# Side-chain replacements in a minibinder against a hemerythrin-like protein

Target, the hemerythrin-like domain-containing protein of Hwanghaeella grinnelliae (possibly a single domain of it): MPSNRPPQGSFFVPRAGKIGIAQIDADHQDIVEALEALRQHLDDAAYDPVAKLQELVALLTAHFRREEDLMRQAEYPQADRHAYHHAKTIVEIQDVVSRVDSSGDVDIVDLRSLYKVLIDDIFPADLHFQEYLVGIGRLK

Starting design, a minibinder of 78 residues: QYYLVIEVLKKYGIDDNDPYFFLLLFVVDDISDMSEEEQFEILFSFIINFLPDFSEEEARKIAKEMVEAIKEIKKERQ

The predicted pose of the binder on its target:
Amino acid sequence: MPSNRPPQGSFFVPRAGKIGIAQIDADHQDIVEALEALRQHLDDAAYDPVAKLQELVALLTAHFRREEDLMRQAEYPQADRHAYHHAKTIVEIQDVVSRVDSSGDVDIVDLRSLYKVLIDDIFPADLHFQEYLVGIGRLK
Amino acid sequence: QYYLVIEVLKKYGIDDNDPYFFLLLFVVDDISDMSEEEQFEILFSFIINFLPDFSEEEARKIAKEMVEAIKEIKKERQ
């Protein structure tokens, strides 16, 4: 029987979001695992959710840079458009950081915002890159 | 293959004009063999995160109906 409280959802990356580039798929997995660990420990002061959120933001930022480097290296035609999207998304990430810095805590809305950032990066943008690599013979 | 899930989504005004329509179908395919409780939790999370016009109560109702649709599809396959 479900409890009287509604359950909070779990963060995960759907299998359709695996693109077959080991470094990128590992980044996505690392980010979503950090999100889920934060969700499970939001009320645990010993876990230090604020410090862990800042580590998560660093993972996201580093991941965007690696994607951009890979896209340029592969001569992906949409690489600059994708980097522009990442730059705008960094503003959204900084809004989360500003709220956390101002309040001194992390809440579930912060985590949902960062999860949305990850999922919107994968679908459709990373899948379009995967399709490009398949099309030029550099995947599968 | 997921016609009954698509009918649930259409009931709530979610169709292929919605940018997250196909994401939800990918999620359904990915979770179709999980327990009903896991399916509900994941679908509720996606609805809350990506379809914010729905209240939490509405999101629970949609997720529950989607779980029942998955269950019915699996019965039809047997």

The site draws on two stretches of the target. Near the N-terminus, a loop carrying Gly9, Phe12 and Pro14 leads into helical Arg15 and Ala16. Much later in the chain, a helix presents Arg112, Tyr115, Lys116, Ile119 and Asp120, with Phe123 just beyond. The starting binder meets this surface mainly with its second and third helices.

All structures and effects on binding here are a model's predictions, plausible at best, and none is a measurement. Each variant is built on the current lead, initially the starting design, and compared with it. Replacements are always in the binder.

## Variant 1: p.Asn49Gln

Asn49, in the binder's third helix, rests against target Arg112. Glutamine keeps the amide but extends it by a methylene.

The variant is predicted to bind more weakly and is dropped. The model cannot place it reliably on the target, so its contacts are unknown. The position may be sensitive to how far the amide reaches.

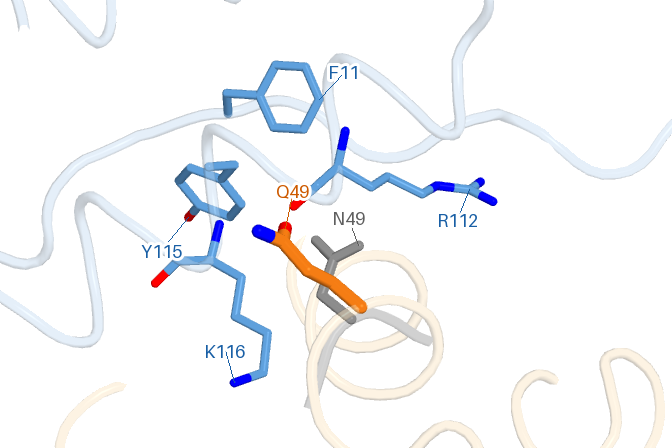
Close-up of p.Asn49Gln laid onto the starting pose, with the old side chain in gray, the new one in orange and target Phe11, Arg112, Tyr115 and Lys116 in blue. These views use one predicted model apiece and draw its polar contacts as dashes; the text counts only contacts that most of the models share.

## Variant 2: p.Asp30Glu/p.Ile42Val

Asp30, in the second helix, lies against target Pro14 and Arg15, forming a salt bridge with the arginine and a hydrogen bond to its backbone. Ile42, in the third helix, touches target Phe12.

Predicted binding is weaker, and the starting design stays. No dependable pose emerges. A longer acid could strain the polar contacts, or a smaller hydrophobe could cover Phe12 less well, but the two effects cannot be separated.

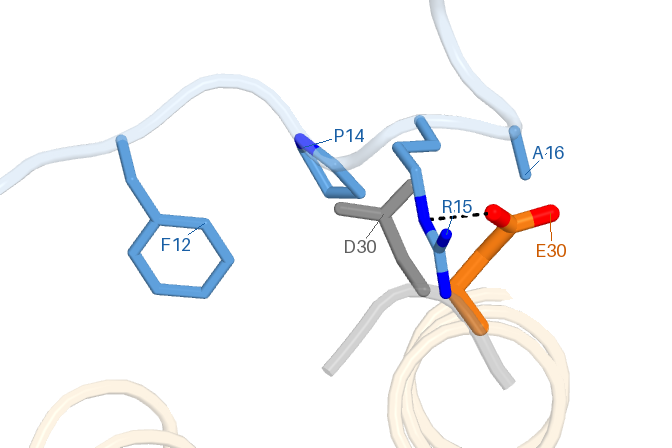
Close-up of p.Asp30Glu with target Phe12, Pro14, Arg15 and Ala16.

## Variant 3: p.Tyr20Phe/p.Phe50Leu

Tyr20, in a binder loop, hydrogen-bonds to target Lys116 and Asp120. Phe50, in the third helix, sits against target Lys116 and Ile119.

This pair is predicted to bind far more tightly and becomes the current lead. Phe20, lacking the hydroxyl, now leans on Lys116, while Leu50 contacts Tyr115 as well as Lys116 and Ile119. The pose shifts: binder Leu23 reaches target Ile119, and binder Asp33 and Glu37 form salt bridges with target Arg15 and Arg5, respectively. Trimming both side chains may let the binder settle better against the target helix, although neither replacement can be credited alone.

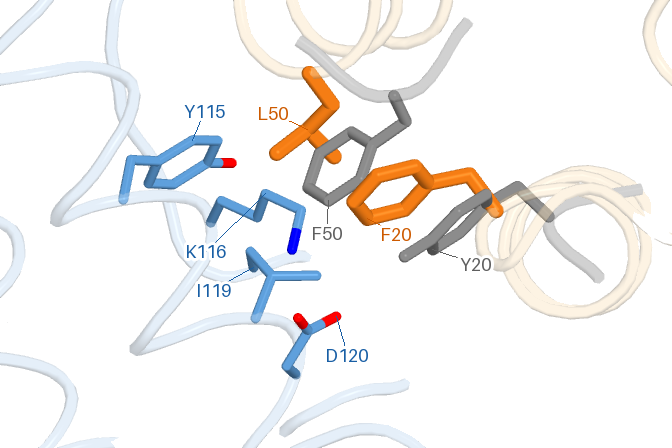
Close-up of p.Tyr20Phe/p.Phe50Leu with target Tyr115, Lys116, Ile119 and Asp120.

## Variant 4: p.Leu23Ala

Leu23, in the second helix, touches target Ile119 and Phe123. Alanine cuts it back to a methyl group.

The model predicts tighter binding, and Ala23 is carried forward. It retains only the Phe123 contact, but binder Phe46 now reaches target Ile119 and binder Phe20 reaches target Asp120. The smaller side chain probably leaves room for these rings to approach.

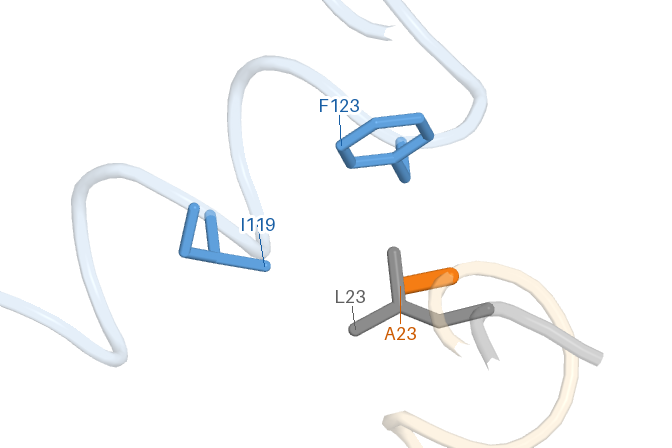
Close-up of p.Leu23Ala with target Ile119 and Phe123.

## Variant 5: p.Phe40Met/p.Phe46Tyr

Both positions are in the third helix. Phe40 only grazes target Gln8, whereas Phe46 sits among target Phe12, Pro14 and Ile119.

The variant is predicted to bind much more weakly and is discarded. Met40 has no persistent partner, and Tyr46 keeps Phe12 and Pro14 but loses Ile119. Binder Phe20 also leaves target Asp120. New contacts from binder Phe26 to target Ala16 and from binder Asp30 to the Arg15 backbone evidently do not compensate. A hydroxyl in a nonpolar pocket is a plausible cause, though Met40 may contribute.

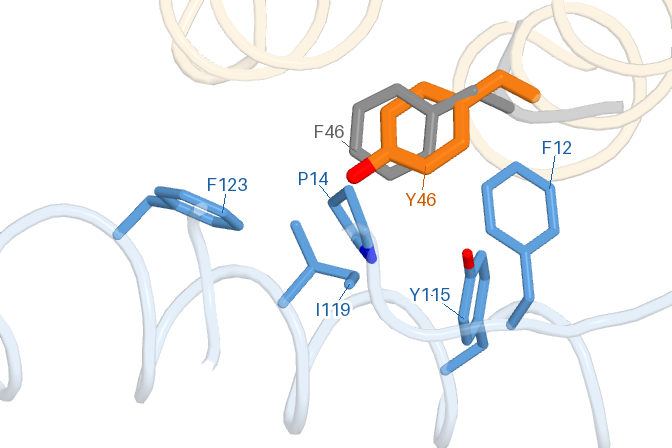
Close-up of p.Phe46Tyr with target Phe12, Pro14, Tyr115, Ile119 and Phe123.

## Variant 6: p.Ile48Asp/p.Asn49Val

Ile48, in the third helix, brushes target Gly9 and Arg112. In the current lead, its neighbor Asn49 hydrogen-bonds to the target backbone at Gly9 and Ser10 and to Arg112, while lying against Phe11 and Tyr115.

Much weaker binding is predicted, so neither replacement is kept. The binder's placement becomes uncertain. Valine cannot supply an amide's hydrogen bonds, which could explain the loss, but the new charge at 48 may also matter.

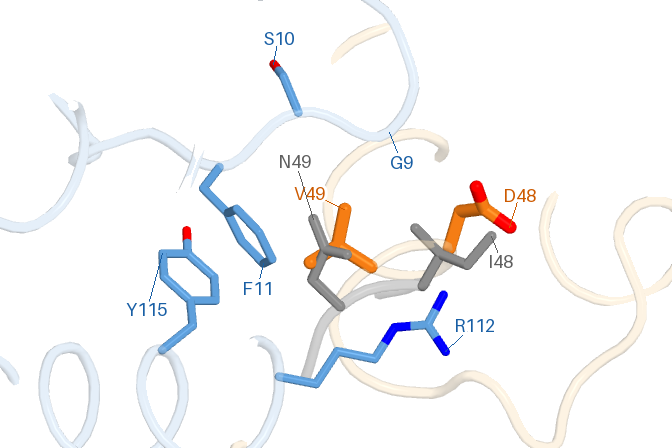
Close-up of p.Ile48Asp/p.Asn49Val with target Gly9, Ser10, Phe11, Arg112 and Tyr115.

## Variant 7: p.Pro19Lys

Pro19 lies in the loop before the second helix and makes no lasting contact with the target.

Predicted binding is essentially unchanged, and the current lead stands. Lys19 forms a salt bridge with target Asp120, while binder Arg60 loses its hydrogen bond to target Gln8. The changes may offset each other, or the ion pair may be worth little where water competes for it.

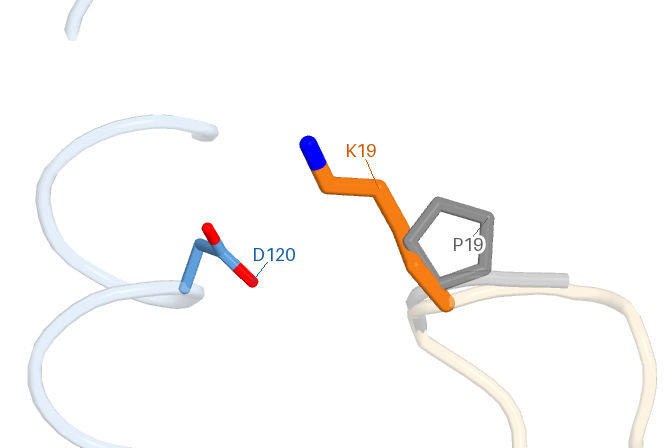
Close-up of p.Pro19Lys with target Asp120.

## Variant 8: p.Ala23Gln/p.Leu50Pro

Ala23 touches target Phe123, and Leu50 nestles against target Tyr115, Lys116 and Ile119.

This combination is predicted to bind far more weakly and is set aside. The model finds no convincing arrangement for the complex. Proline removes leucine's branched side chain and a backbone hydrogen-bond donor, potentially distorting the helix, while glutamine adds polar bulk at 23. Either could be responsible.

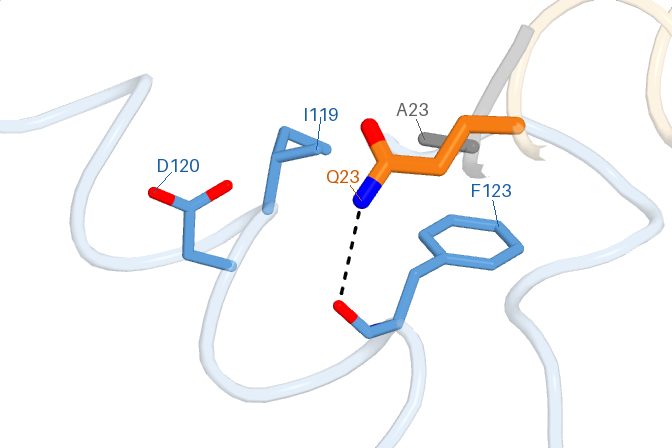
Close-up of p.Ala23Gln with target Ile119, Asp120 and Phe123.

## Variant 9: p.Phe22Tyr/p.Asn49Leu

Phe22, in the second helix, has no consistent target partner. Asn49 links the target's Gly9 and Ser10 backbone with Arg112.

The prediction is again for much weaker binding, and the current lead is retained. No trustworthy pose is available. Leucine is close to asparagine in shape but has no polar groups in its side chain. Together with the glutamine and valine variants, this suggests a need for a short amide, although Tyr22 is not tested separately.

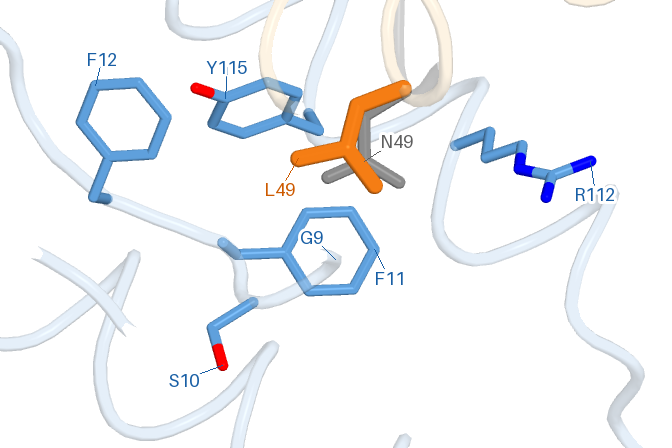
Close-up of p.Asn49Leu with target Gly9, Ser10, Phe11, Phe12, Arg112 and Tyr115.

## Variant 10: p.Phe26Lys

Phe26, in the second helix, contacts target Phe123 and Leu127. Lysine exchanges the ring for a flexible, charged chain.

The variant is predicted to bind more tightly and takes over as the current lead. Lys26 keeps Phe123 and gives up Leu127, while binder Phe46 gains target Tyr115. No new salt bridge appears. Lysine's methylenes may cover Phe123 adequately while allowing a better fit around Phe46.

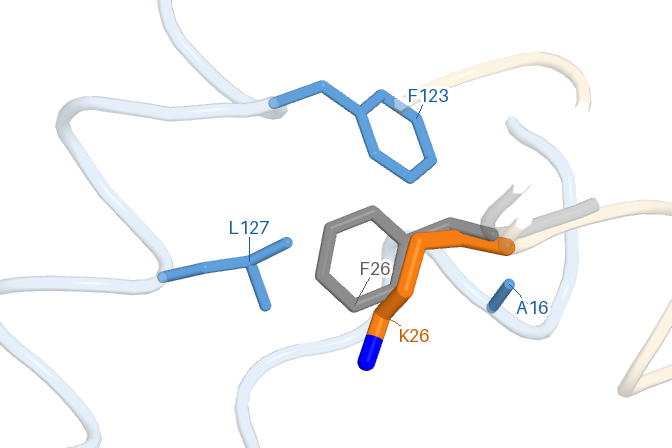
Close-up of p.Phe26Lys with target Ala16, Phe123 and Leu127.

## Variant 11: p.Asp30Glu/p.Phe44Ser

Asp30 lies against target Arg15 and Ala16, holding Arg15 through a salt bridge and a backbone hydrogen bond. Phe44, in the third helix, covers target Gln8.

These replacements are predicted to weaken binding and are not adopted. Glu30 keeps the salt bridge and bonds to the Arg15 backbone, but touches Pro14 instead of Ala16. Ser44 hydrogen-bonds to Gln8. Binder Lys26 gains target Ala16 and binder Glu56 pairs with target Arg112, whereas binder Ser45 loses target Phe12 and binder Arg60 loses its bond to Gln8. A looser fit along the target loop may be the cost, but either replacement could cause it.

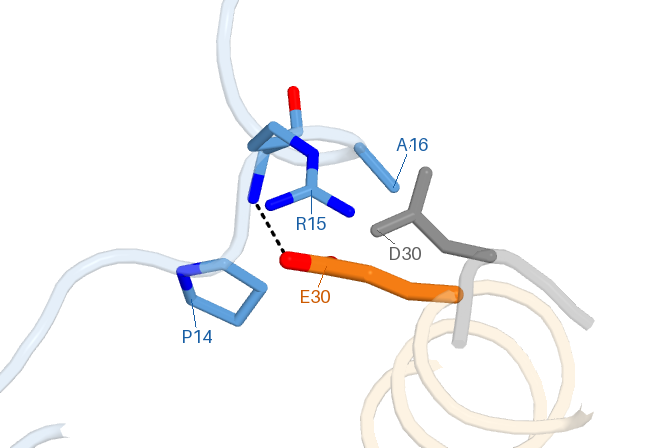
Close-up of p.Asp30Glu with target Pro14, Arg15 and Ala16.

## Variant 12: p.Pro19Lys/p.Met34Asp

Pro19 still has no regular partner. Met34, in the loop between the second and third helices, makes only glancing contact with target Arg15.

Tighter binding is predicted, and both replacements enter the current lead. Asp34 forms a salt bridge with Arg15, and Lys19 lies against target Asp120, this time without a salt bridge. Since Lys19 alone was neutral in an earlier lead, the additional acid beside Arg15 is the likelier contributor, though Asp34 is never tested alone.

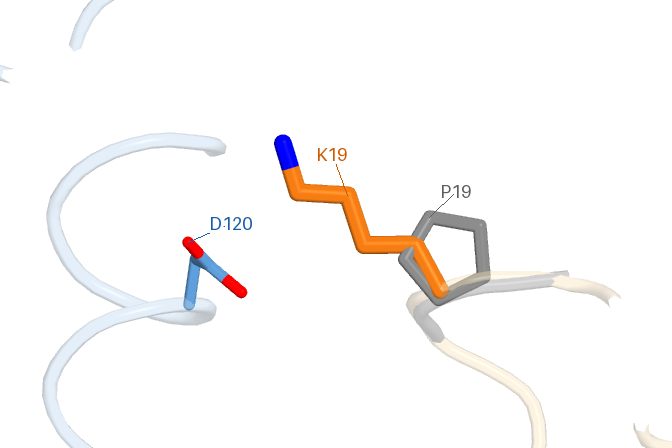
Close-up of p.Pro19Lys with target Asp120.

## Variant 13: p.Ile31Val

Ile31, in the second helix, only skims target Arg15. Valine is shorter by one carbon.

The variant is predicted to bind more weakly, so Ile31 stays. Val31 makes the same marginal contact, leaving the result unexplained at the interface. Packing within the binder may be involved.

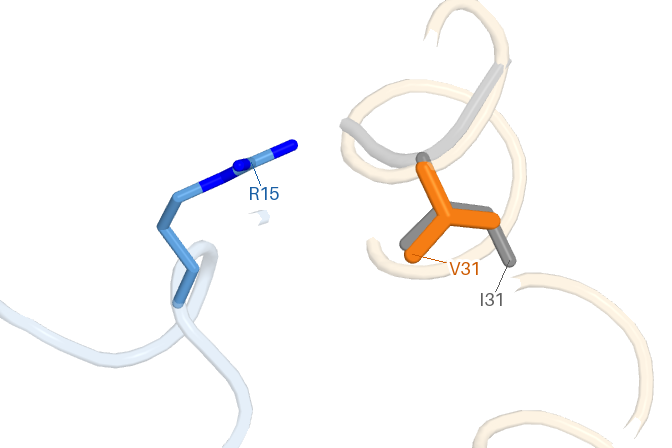
Close-up of p.Ile31Val with target Arg15.

## Variant 14: p.Glu41Asn

Glu41, in the third helix, lies alongside target Arg5. Asparagine is shorter and uncharged.

Predicted binding weakens, and the replacement is rejected. Asn41 hydrogen-bonds to target Gln8 instead of touching Arg5. A long acidic side chain probably suits the nearby arginine better, even without a defined salt bridge.

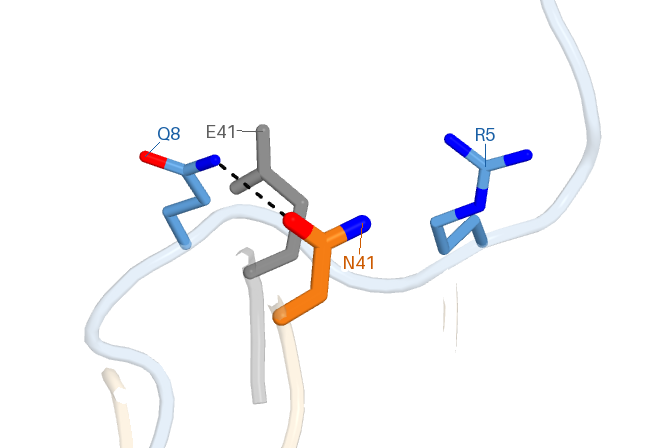
Close-up of p.Glu41Asn with target Arg5 and Gln8.

## Variant 15: p.Val28Ala

Val28, in the second helix, has no sustained contact with the target.

The variant is predicted to bind about as tightly as the current lead and is not carried forward. Ala28 also stays clear of the target, and a new contact between binder Glu38 and target Arg5 brings no evident benefit. The position seems to matter little to the interface.

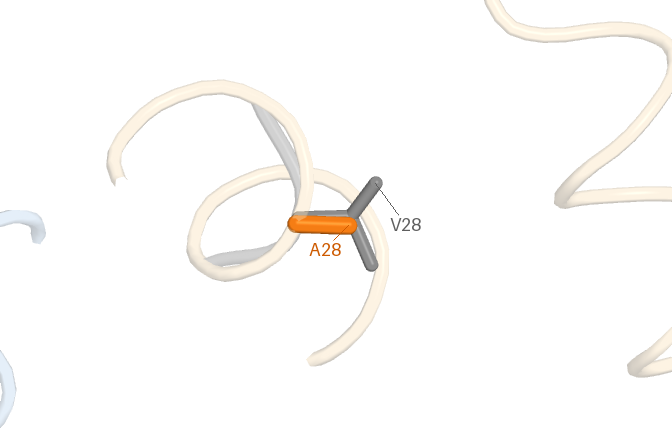
Close-up of p.Val28Ala, with no target residue near enough to be drawn.

## Variant 16: p.Ala23Phe/p.Phe44Gln

Ala23 presents its methyl group to target Phe123, and Phe44 rests on target Gln8.

The pair is predicted to bind more weakly, leaving the current lead in place. Phe23 reaches target Pro14 and Ile119 as well as Phe123, and Gln44 hydrogen-bonds to Gln8. However, binder Phe20 loses target Asp120, and binder Phe22 loses its contacts with target Phe123 and Pro124. The large ring may prop the surfaces apart, consistent with the earlier gain from alanine, although removing Phe44 could also hurt.

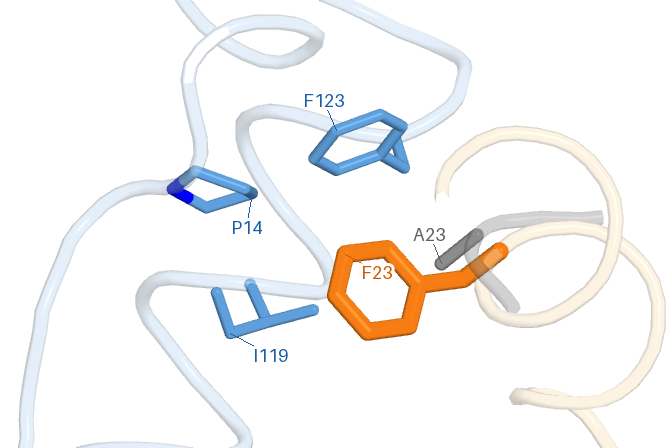
Close-up of p.Ala23Phe with target Pro14, Ile119 and Phe123.

## The final design

The best design overall is variant 12, which carries p.Pro19Lys/p.Tyr20Phe/p.Leu23Ala/p.Phe26Lys/p.Met34Asp/p.Phe50Leu relative to the start. It is predicted to bind far more tightly than the starting design, with a confidently modelled interface.

Final sequence: QYYLVIEVLKKYGIDDNDKFFFALLKVVDDISDDSEEEQFEILFSFIINLLPDFSEEEARKIAKEMVEAIKEIKKERQ

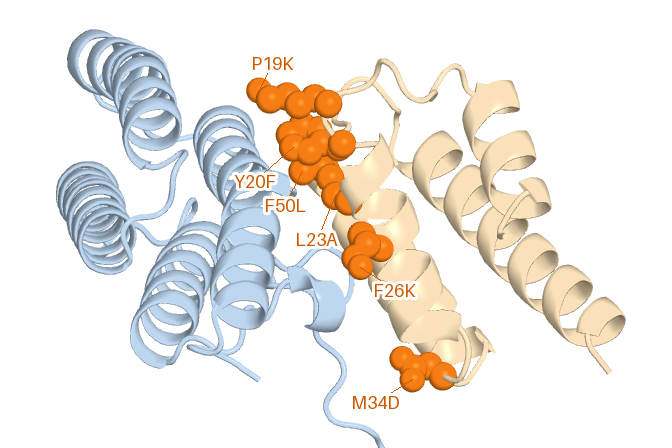
The whole final complex, with the target in pale blue, the binder in pale orange and the side chains that differ from the start as orange spheres.

## What this target wants from a binder

The predictions favor well-fitted nonpolar side chains over the target's hydrophobic patch. Binder Phe46 spans target Phe12, Pro14, Tyr115 and Ile119, while binder Leu50 and Phe20 lie along the target helix around Lys116 and Ile119. Beside target Phe123, less bulk does better: alanine is preferred to leucine at binder position 23, and lysine to phenylalanine at 26.

The favored polar anchors are binder Asn49, whose short amide sits between the target's Gly9 and Ser10 backbone and Arg112, and acids facing the target's N-terminal arginines. Binder Asp30 and Asp34 pair with Arg15, and binder Glu41 lies beside Arg5. Binder Ile31 is also worth keeping despite its marginal contact, whereas positions 19 and 28 look more tolerant.

The predictions argue most directly against lengthening Asn49, shortening Ile31 or replacing Glu41 with asparagine. Paired replacements also caution, less conclusively, against hydrophobes at 49, tyrosine at 46, proline at 50, glutamate at 30, large residues at 23 and polar replacements for Phe44. An extra hydrogen bond or salt bridge does not by itself improve predicted binding, so each needs weighing against the contacts it displaces.